Mutational analysis of a nanobody against a Brachyspira protein

The starting design was a 122-residue nanobody (VHH) that had no well-defined position on its target, a reverse transcriptase domain-containing protein from Brachyspira, possibly represented here by a single domain.

Target: MPDPLEDEGIEREVEKILLLGNDDENSLNMLDNLRRAILDLNLDLSIKYTDSKGTMSYYGVMTLPALIVNDELISYGEVLDREKIVNILKEKL

Starting nanobody: QVQLQESGGGLVQAGGSLRLSCAVSGSTSRIFFFDWYRQAPGKQRELVASLTIFGKKNYADSVKGRFTITRDNAKNTVYLQMNSLKPEDTAVYYCHAWRYTRGSGTIDTHYWGQGTQVTVSS

Here is the predicted structure of the unmutated complex.
Amino acid sequence: MPDPLEDEGIEREVEKILLLGNDDENSLNMLDNLRRAILDLNLDLSIKYTDSKGTMSYYGVMTLPALIVNDELISYGEVLDREKIVNILKEKL
Amino acid sequence: QVQLQESGGGLVQAGGSLRLSCAVSGSTSRIFFFDWYRQAPGKQRELVASLTIFGKKNYADSVKGRFTITRDNAKNTVYLQMNSLKPEDTAVYYCHAWRYTRGSGTIDTHYWGQGTQVTVSS
């Protein structure tokens, strides 16, 4: 029986990008920069986007936004520009 | 699942105008970013315009002042008004959307349309 999330499940099995963020301007700017970087690199990846306190606690994050790539905390409490994110993704993916 | 279908492309003389439409269907209760991208033959795909849920619009420098992105929520349609078209604007134009839902365990996904050809002759 196919999983109702089969397409997302395939992406989640290779899912490598978590952005901790909420609806504030800094979080949404970071999300925008991250999605553009993914597209610049022609990557077929989804972004997990959440402000869950449990997830923040798991990664030891107190300040949004925060970028996690391959389960490694990359940054927190700042908005990375698009070019910096491109370089990070090239190195970590 | 969200589907995007572009229309409104075609052949136009330089200096002319076209309006591209992107019809959005499926489960669309939260779509936060809409983009128009374009790709000319032999070139990398480039961002042309973007629109956030808060109404912030961003444009590539090459189209600023000539192109306008808008959304009609009642019709679930995003538009790209292209004025003062130049031969350099010739490309396949793609509608793109990101959906996200804030919360624990939420997965954001993105969707592409099939593209519509715009050809601007001298």
């Amino acid at each position: 029986m196919p999983d109702p999330l089969e397409d997302e499940g395939i992406e989640r099995e290779v899912e490598k990008i978590l952005l901790l963020g909420n609806d504030d301007e800094n979080s949404l700017n970071m999300l925008d920069n991250l999605r553009r970087a993914i597209l610049d690199l022609n990557l077929d990846l989804s972004i997990k986007y959440t402000d869950s306190k449990g997830t923040m606690s798991y990664y030891g994050v107190m300040t949004l936004p925060a970028l996690i790539v391959n389960d490694e905390l990359i940054s927190y409490g700042e908005v990375l520009d698009r070019e910096k994110i491109v370089n990070i993704l090239k190195e970590k993916l | 699942q969200v589907q995007l279908q572009e229309s409104g492309g075609g052949l136009v003389q330089a200096g002319g105008s076209l309006r591209l439409s992107c019809a959005v269907s499926g489960s669309t209760s939260r779509i936060f970013f809409f983009d128009w991208y374009r790709q000319a033959p032999g070139k990398q795909r480039e961002l042309v315009a973007s629109l956030t849920i808060f109404g912030k619009k961003n444009y590539a420098d090459s189209v600023k002042g000539r192109f306008t992105i808008t959304r009609d929520n009642a019709k679930n349609t995003v538009y790209l008004q292209m004025n003062s078209l130049k031969p350099e604007d010739t490309a396949v134009y793609y509608c793109h959307a990101w959906r996200y839902t804030r919360g624990s365990g939420t997965i954001d996904t993105h969707y592409w349309g099939q593209g519509t050809q715009v050809t601007v002759s001298s």

All structures and effects below were computed from a model and, though plausible, have not been tested by experiment. Residues are numbered sequentially along each chain, not by an antibody scheme. Each variant was compared with the parent sequence, the best design up to that point, and replaced it only if it was an improvement.

1. S50I+R99Y, in CDR2 and CDR3, was predicted to be deleterious. Neither the parent sequence nor the variant could be placed reliably on the target, so contacts offered no explanation.

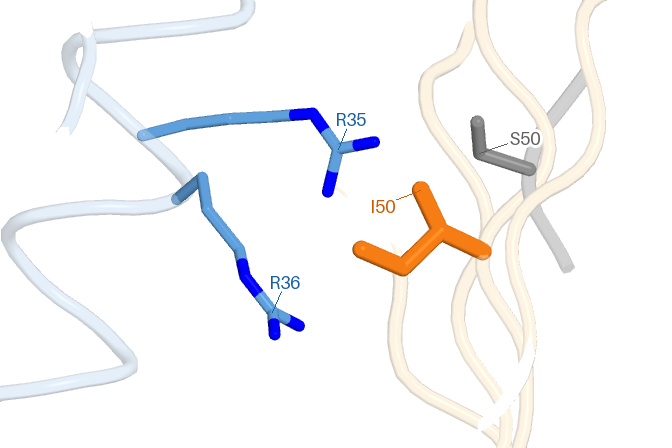
S50I is shown near target Arg35 and Arg36, with the old side chain gray, the new one orange and target residues blue. Each close-up shows one of several predicted models, with close polar atoms joined by dashes; only those that persist from model to model count as bonds in the text.

2. F32R, in CDR1, increased predicted affinity and was carried forward. The nanobody now adopted a definite pose, in which Arg32 formed a salt bridge with target Asp23 and lay against target Leu28. Arginine probably suited this spot because it pairs a positive tip with a hydrocarbon stem.

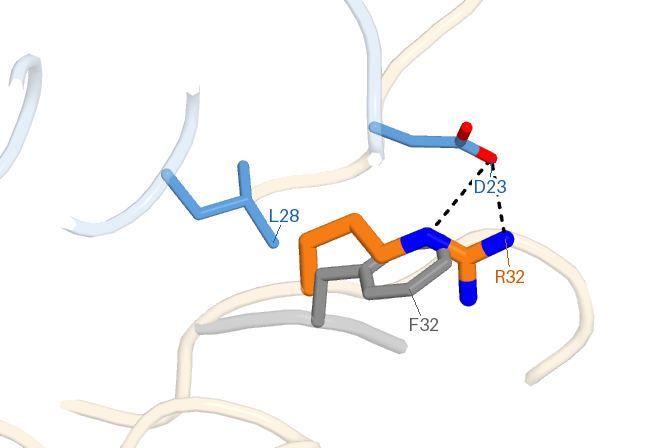
F32R is shown with target Asp23 and Leu28, the old binder superposed on the new pose.

3. F33W, in CDR1, had a negative predicted effect. Phe33 had rested on Leu28, Leu31, Asp32 and Arg35 of a target helix. With tryptophan the pose became uncertain, suggesting that the larger ring did not fit.

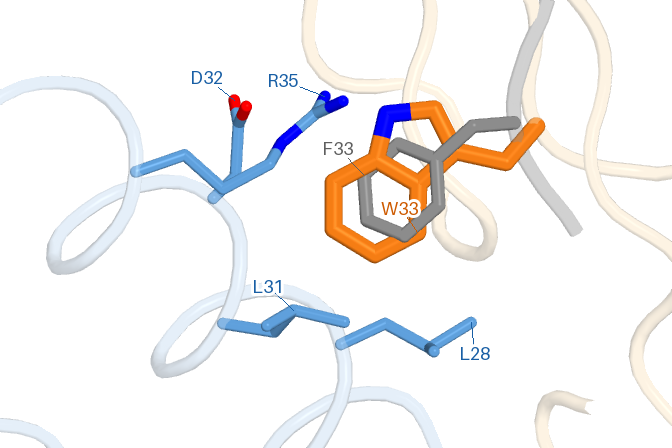
F33W is overlaid on the earlier pose beside target Leu28, Leu31, Asp32 and Arg35.

4. S104N, in CDR3, was predicted to be neutral. Both polar side chains only grazed target Ser52, and serine was kept.

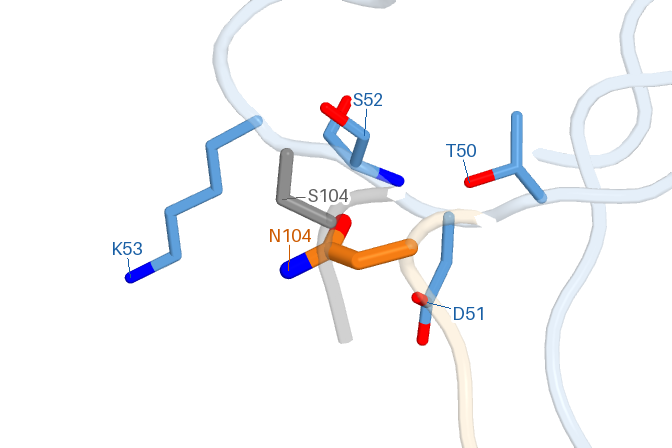
S104N is shown with target Thr50, Asp51, Ser52 and Lys53.

5. R32S decreased predicted affinity. Serine could supply neither the charge that paired with target Asp23 nor much surface for target Leu28, and no clear pose remained. This supported the role of Arg32 as an anchor.

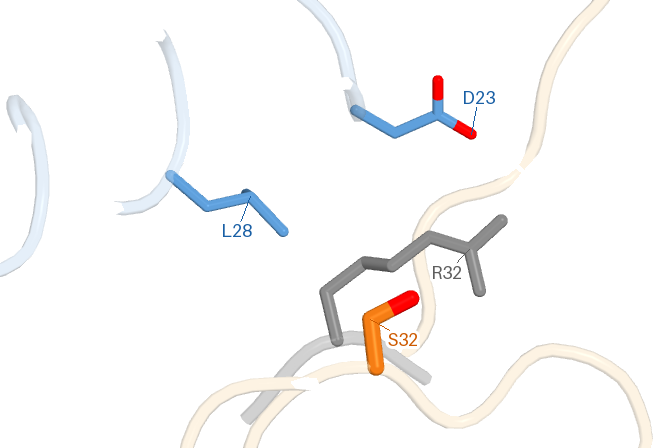
R32S is overlaid on the earlier pose beside target Asp23 and Leu28.

6. N58E+S104K, in CDR2 and CDR3, was predicted to be deleterious. Asn58 had hydrogen-bonded to target Asp32 and, through its backbone, to target Arg36, whereas Ser104 had been peripheral. The variant lacked a settled pose. Glutamate may have repelled target Asp32, but neither mutation was tested alone.

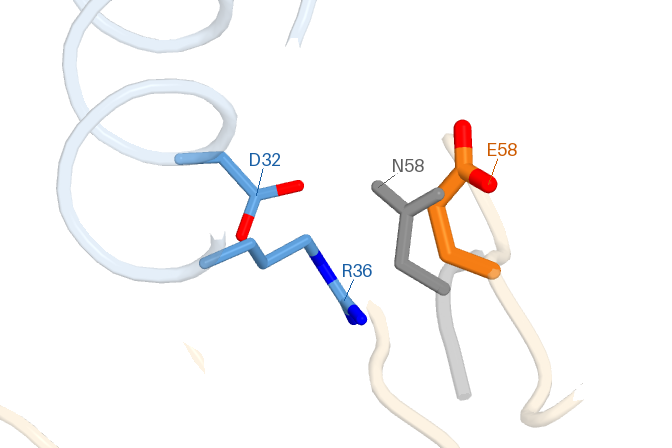
N58E is shown with target Asp32 and Arg36.

7. G103S, in CDR3, left predicted affinity essentially unchanged. Gly103 had only brushed target Thr50, Asp51 and Ser52, and serine made no consistent contact. Glycine was kept.

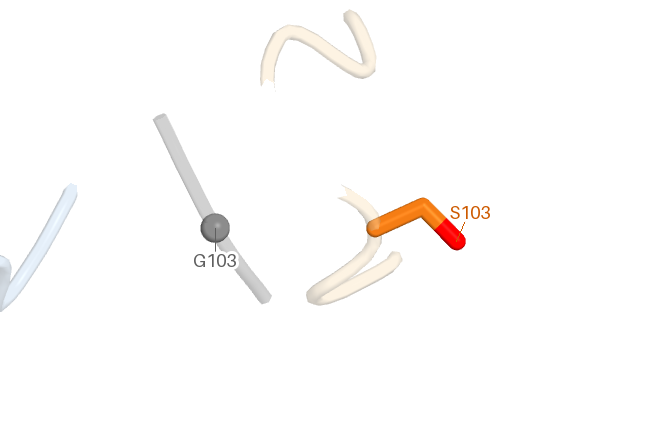
G103S is shown with the old binder superposed on the new pose and no target residue near enough to draw.

8. Y100K, in CDR3, was predicted to be beneficial and entered the parent sequence. Tyr100 had contacted target Asn22, Asp23 and Tyr49 and hydrogen-bonded to target Asp51, of which lysine kept only Tyr49. Its charge may have suited the acidic surroundings. Elsewhere, binder Phe54 reached target Asp23, and binder Lys64 no longer lay close to the similarly charged target Arg82.

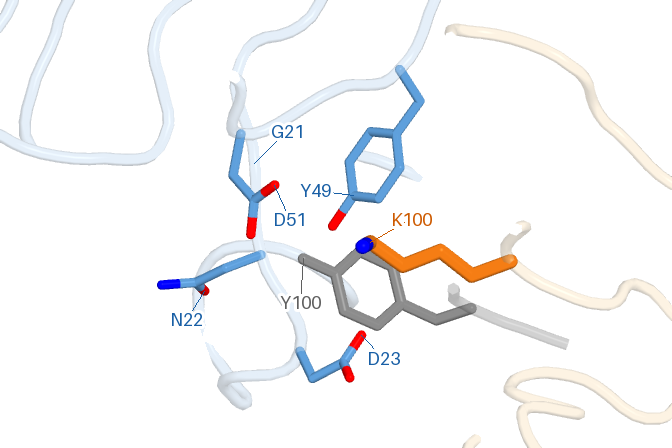
Y100K is shown with target Asn22, Asp23, Tyr49 and Asp51.

9. I53L+K100D, in CDR2 and CDR3, had a strongly negative predicted effect. Ile53 had touched target Leu28, and Lys100 target Tyr49, but the variant could not be placed with confidence. Aspartate near target Asp23 and Asp51 was a plausible cause, although the altered branching at position 53 could also have mattered.

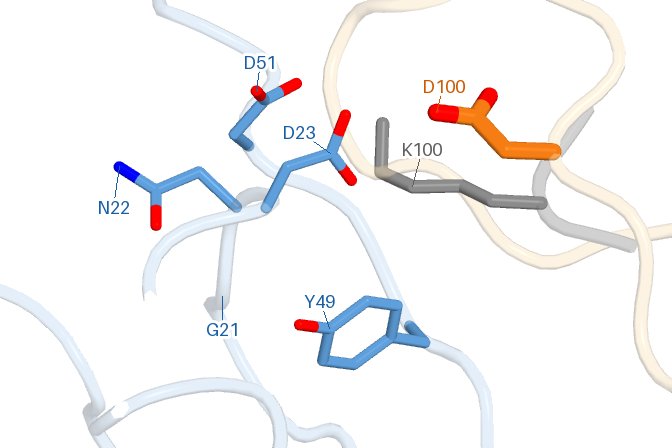
K100D is overlaid on the earlier pose beside target Asp23, Tyr49 and Asp51.

10. F33Q sharply decreased predicted affinity. The pose was no longer defined, probably because flexible, polar glutamine could not replace an aromatic ring against target Leu28 and Leu31.

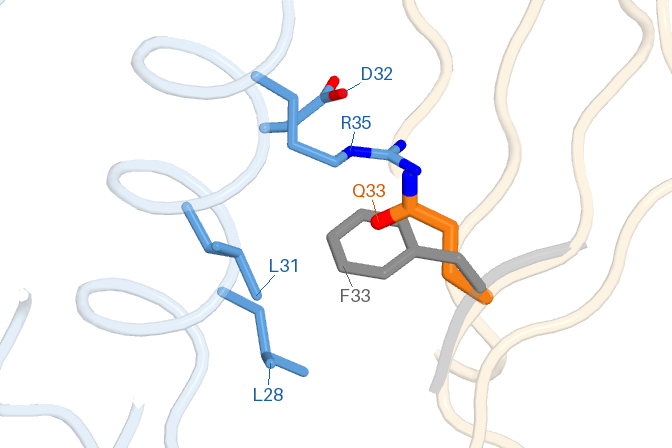
F33Q is overlaid on the earlier pose beside target Leu28, Leu31, Asp32 and Arg35.

11. F33W, now tried with Lys100 present, was predicted to be strongly deleterious. Once more, the seating of Phe33 on the target helix gave way to an uncertain pose. The site appeared to select for size as well as hydrophobicity.

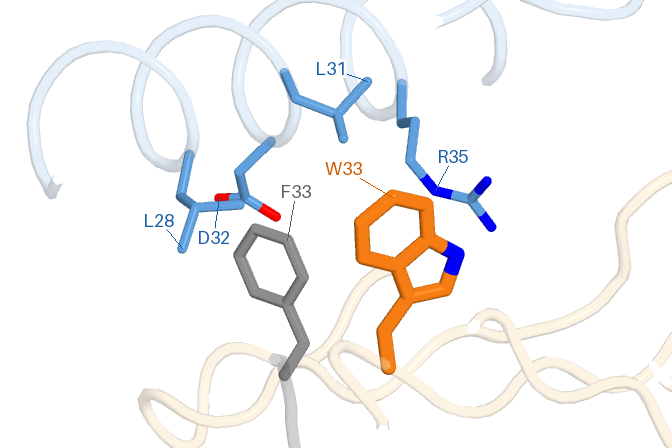
F33W is shown with target Leu28, Leu31, Asp32 and Arg35.

12. S50R, in CDR2, caused a large fall in predicted affinity. Ser50 had hydrogen-bonded to target Asp32 and Arg36, and the variant found no reliable orientation. Arginine was probably too long, and would also have brought positive charge toward target Arg35 and Arg36.

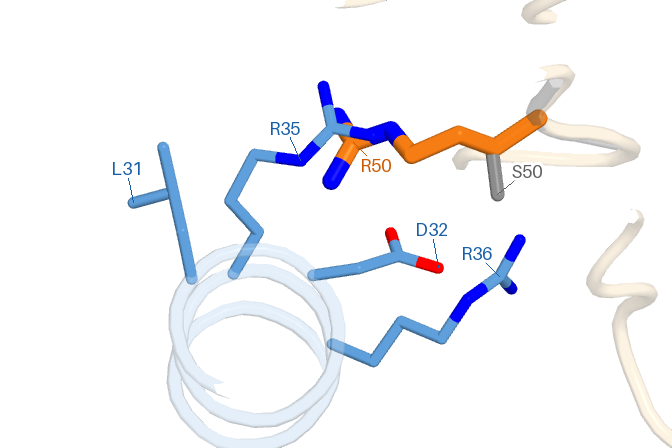
S50R is overlaid on the earlier pose beside target Leu31, Asp32, Arg35 and Arg36.

13. K100P had a strongly positive predicted effect and was carried forward. Proline kept the contact with target Tyr49 and added target Leu31. Binder Leu47 and Trp98 gained contact with target Arg35, and binder Lys56 with target Asn29, while Phe54 left target Asp23 and Trp98 left target Tyr49. The compact nonpolar ring may have fitted better and stiffened CDR3. Positive charge was evidently not required here.

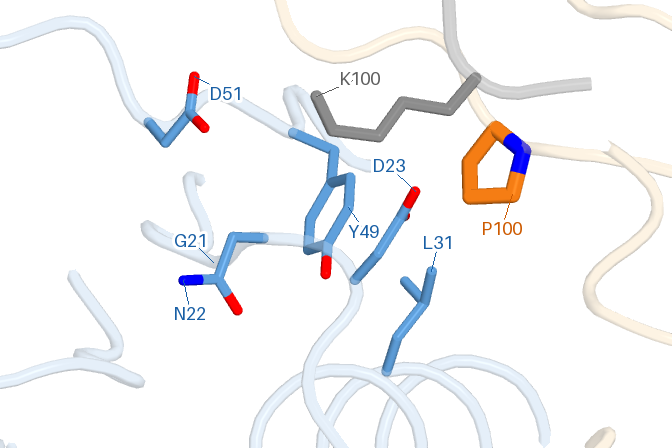
K100P is shown with target Asp23, Leu31, Tyr49 and Asp51.

14. D35T+S104A, in CDR1 and CDR3, was predicted to be neutral and was not retained. The salt bridge from binder Asp35 to target Arg35 became a hydrogen bond, and position 104 exchanged a hydrogen bond to target Glu8 for a glancing contact with target Lys48. New hydrogen bonds from binder Tyr37, Gln44 and Asn58 to target Arg35, Asn42 and Arg36, respectively, may have compensated.

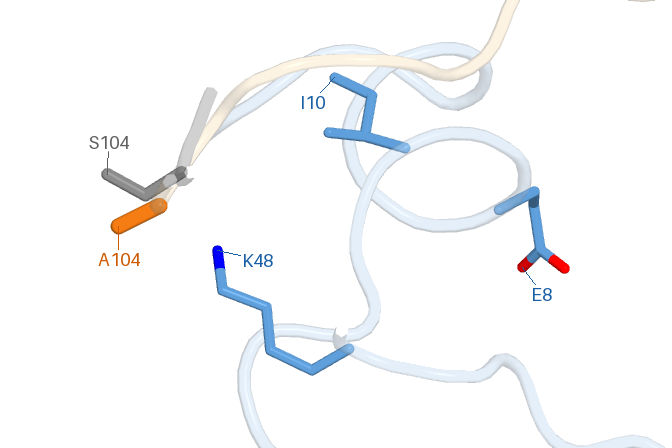
S104A is shown with target Glu8, Ile10 and Lys48.

15. T52R, in CDR2, was predicted to be highly deleterious. Thr52 had scarcely met target Asn29, yet the variant had no dependable pose. There was probably too little room for arginine against the helix.

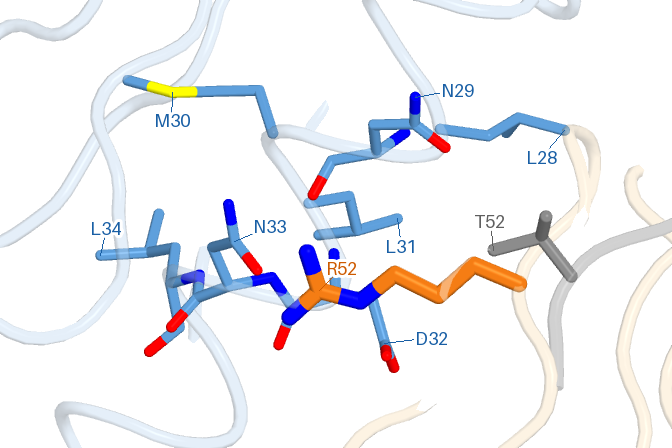
T52R is overlaid on the earlier pose beside target residues Leu28 through Leu34.

16. F54R, in CDR2, greatly decreased predicted affinity. Phe54 had covered target Asp24, Glu25 and Leu28. Arginine kept Glu25 and hydrogen-bonded to the backbone of target Asp23, while binder Arg32 and Asn58 lost their packing against target Leu28 and Arg36, respectively. Despite the nearby acids, aromatic packing seemed more valuable than a complementary charge.

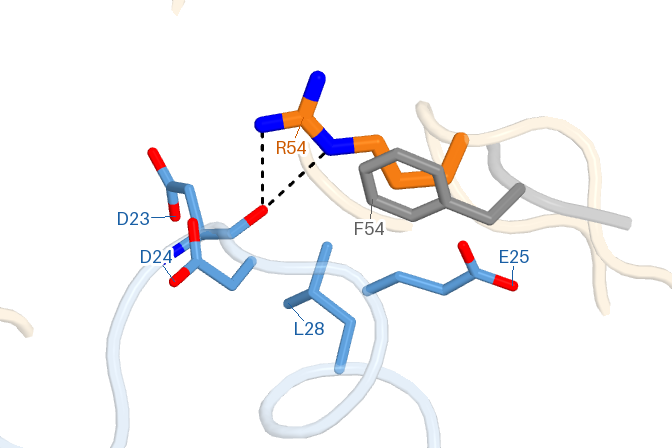
F54R is shown with target Asp23, Asp24, Glu25 and Leu28.

17. G103L+S104F was predicted to be beneficial and became the parent sequence. The backbone hydrogen bonds from Gly103 to target Lys48 and Tyr49 were lost, as was the bond from Ser104 to target Glu8. Leu103 only skimmed Tyr49, but Phe104 lay across Lys48 and Thr50 of the target strand. Hydrogen bonds also appeared from binder Tyr37, Asn58 and the Arg102 backbone to target Arg35, Arg36 and Thr50, respectively. These gains presumably outweighed the losses, although neither mutation could be credited separately.

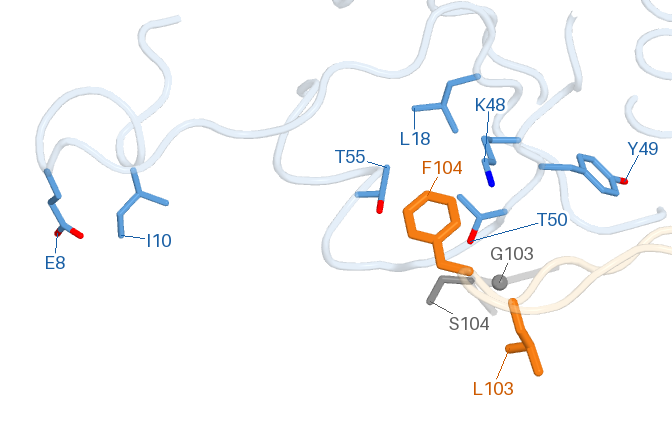
G103L+S104F is shown with target Glu8, Lys48, Tyr49 and Thr50.

18. For S50P+I53T, in CDR2, the predicted effect was negative. Pro50 touched target Asp32 without serine's hydrogen bond, and Thr53 did not maintain isoleucine's contact with target Leu28. The nanobody shifted: its Phe33 left target Asp32 and met Tyr49, its Gln44 reached target Asp40 and Asn42, and its Arg32 lost packing against target Asp23 and Leu28. Either mutation could have been responsible.

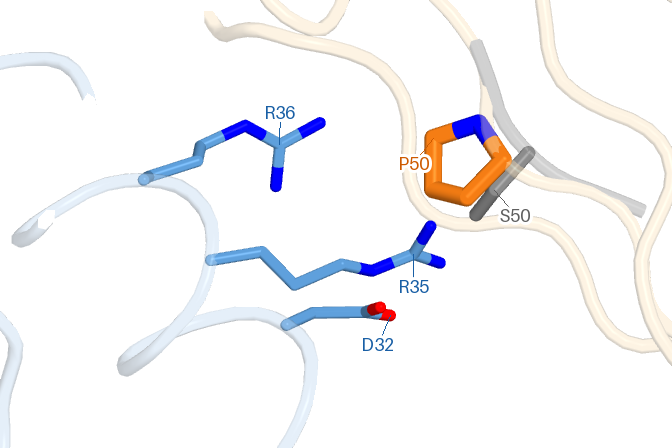
S50P is shown with target Asp32, Arg35 and Arg36, the old binder superposed on the new pose.

19. W98F+R102P, in CDR3, decreased predicted affinity. Phe98 hardly reached target Leu31 and Arg35, against which tryptophan had rested. Pro102 made backbone hydrogen bonds with target Thr50 and Asp51 but lacked arginine's salt bridges to target Asp23 and Asp51. Binder Tyr37 also lost its bond to target Arg35. New contacts from binder Phe33 to target Arg35 and from the Phe104 backbone to target Thr50 apparently did not compensate, and the cost of each mutation remained unresolved.

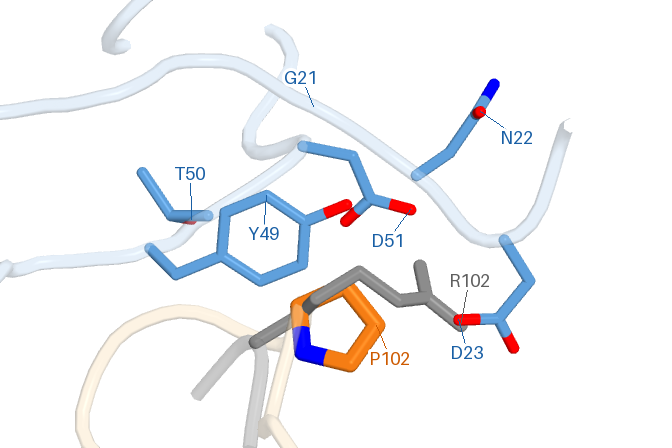
R102P is shown with target Asp23, Tyr49, Thr50 and Asp51.

The best design was variant 17, which differed from the start by F32R+Y100P+G103L+S104F. It had a confidently modelled interface and a much higher predicted affinity.

Final nanobody: QVQLQESGGGLVQAGGSLRLSCAVSGSTSRIRFFDWYRQAPGKQRELVASLTIFGKKNYADSVKGRFTITRDNAKNTVYLQMNSLKPEDTAVYYCHAWRPTRLFGTIDTHYWGQGTQVTVSS

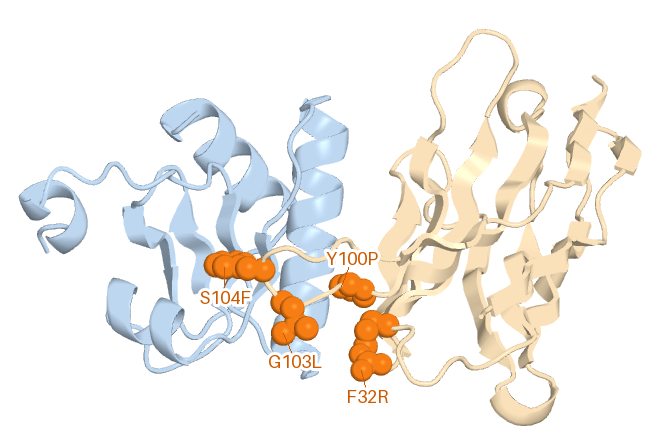
The final complex is shown with the target pale blue, the binder pale orange and side chains that differ from the start as orange spheres.

For this target, the predictions favored nonpolar cover over Leu28, Leu31 and Tyr49. On the binder, that meant phenylalanine at positions 33 and 54 and proline at 100, supported by Ile53 and Trp98. The hydrophobic pair Leu103 and Phe104 was also favored, with the aromatic ring lying on the target strand.

Around this core, the predictions favored matched polar groups. Binder Arg32 paired with target Asp23, and the short side chains of Ser50 and Asn58 hydrogen-bonded to target Asp32. Binder Arg102 bridged target Asp23 and Asp51, while binder Asp35 and Tyr37 engaged target Arg35, although the separate contributions of these residues were not established. The changes to avoid in the binder were a larger or polar residue at 33, loss of arginine at 32, and arginine at 50, 52 or 54. Acidic residues at 58 and 100 also appeared unfavorable, on the weaker evidence of paired mutations.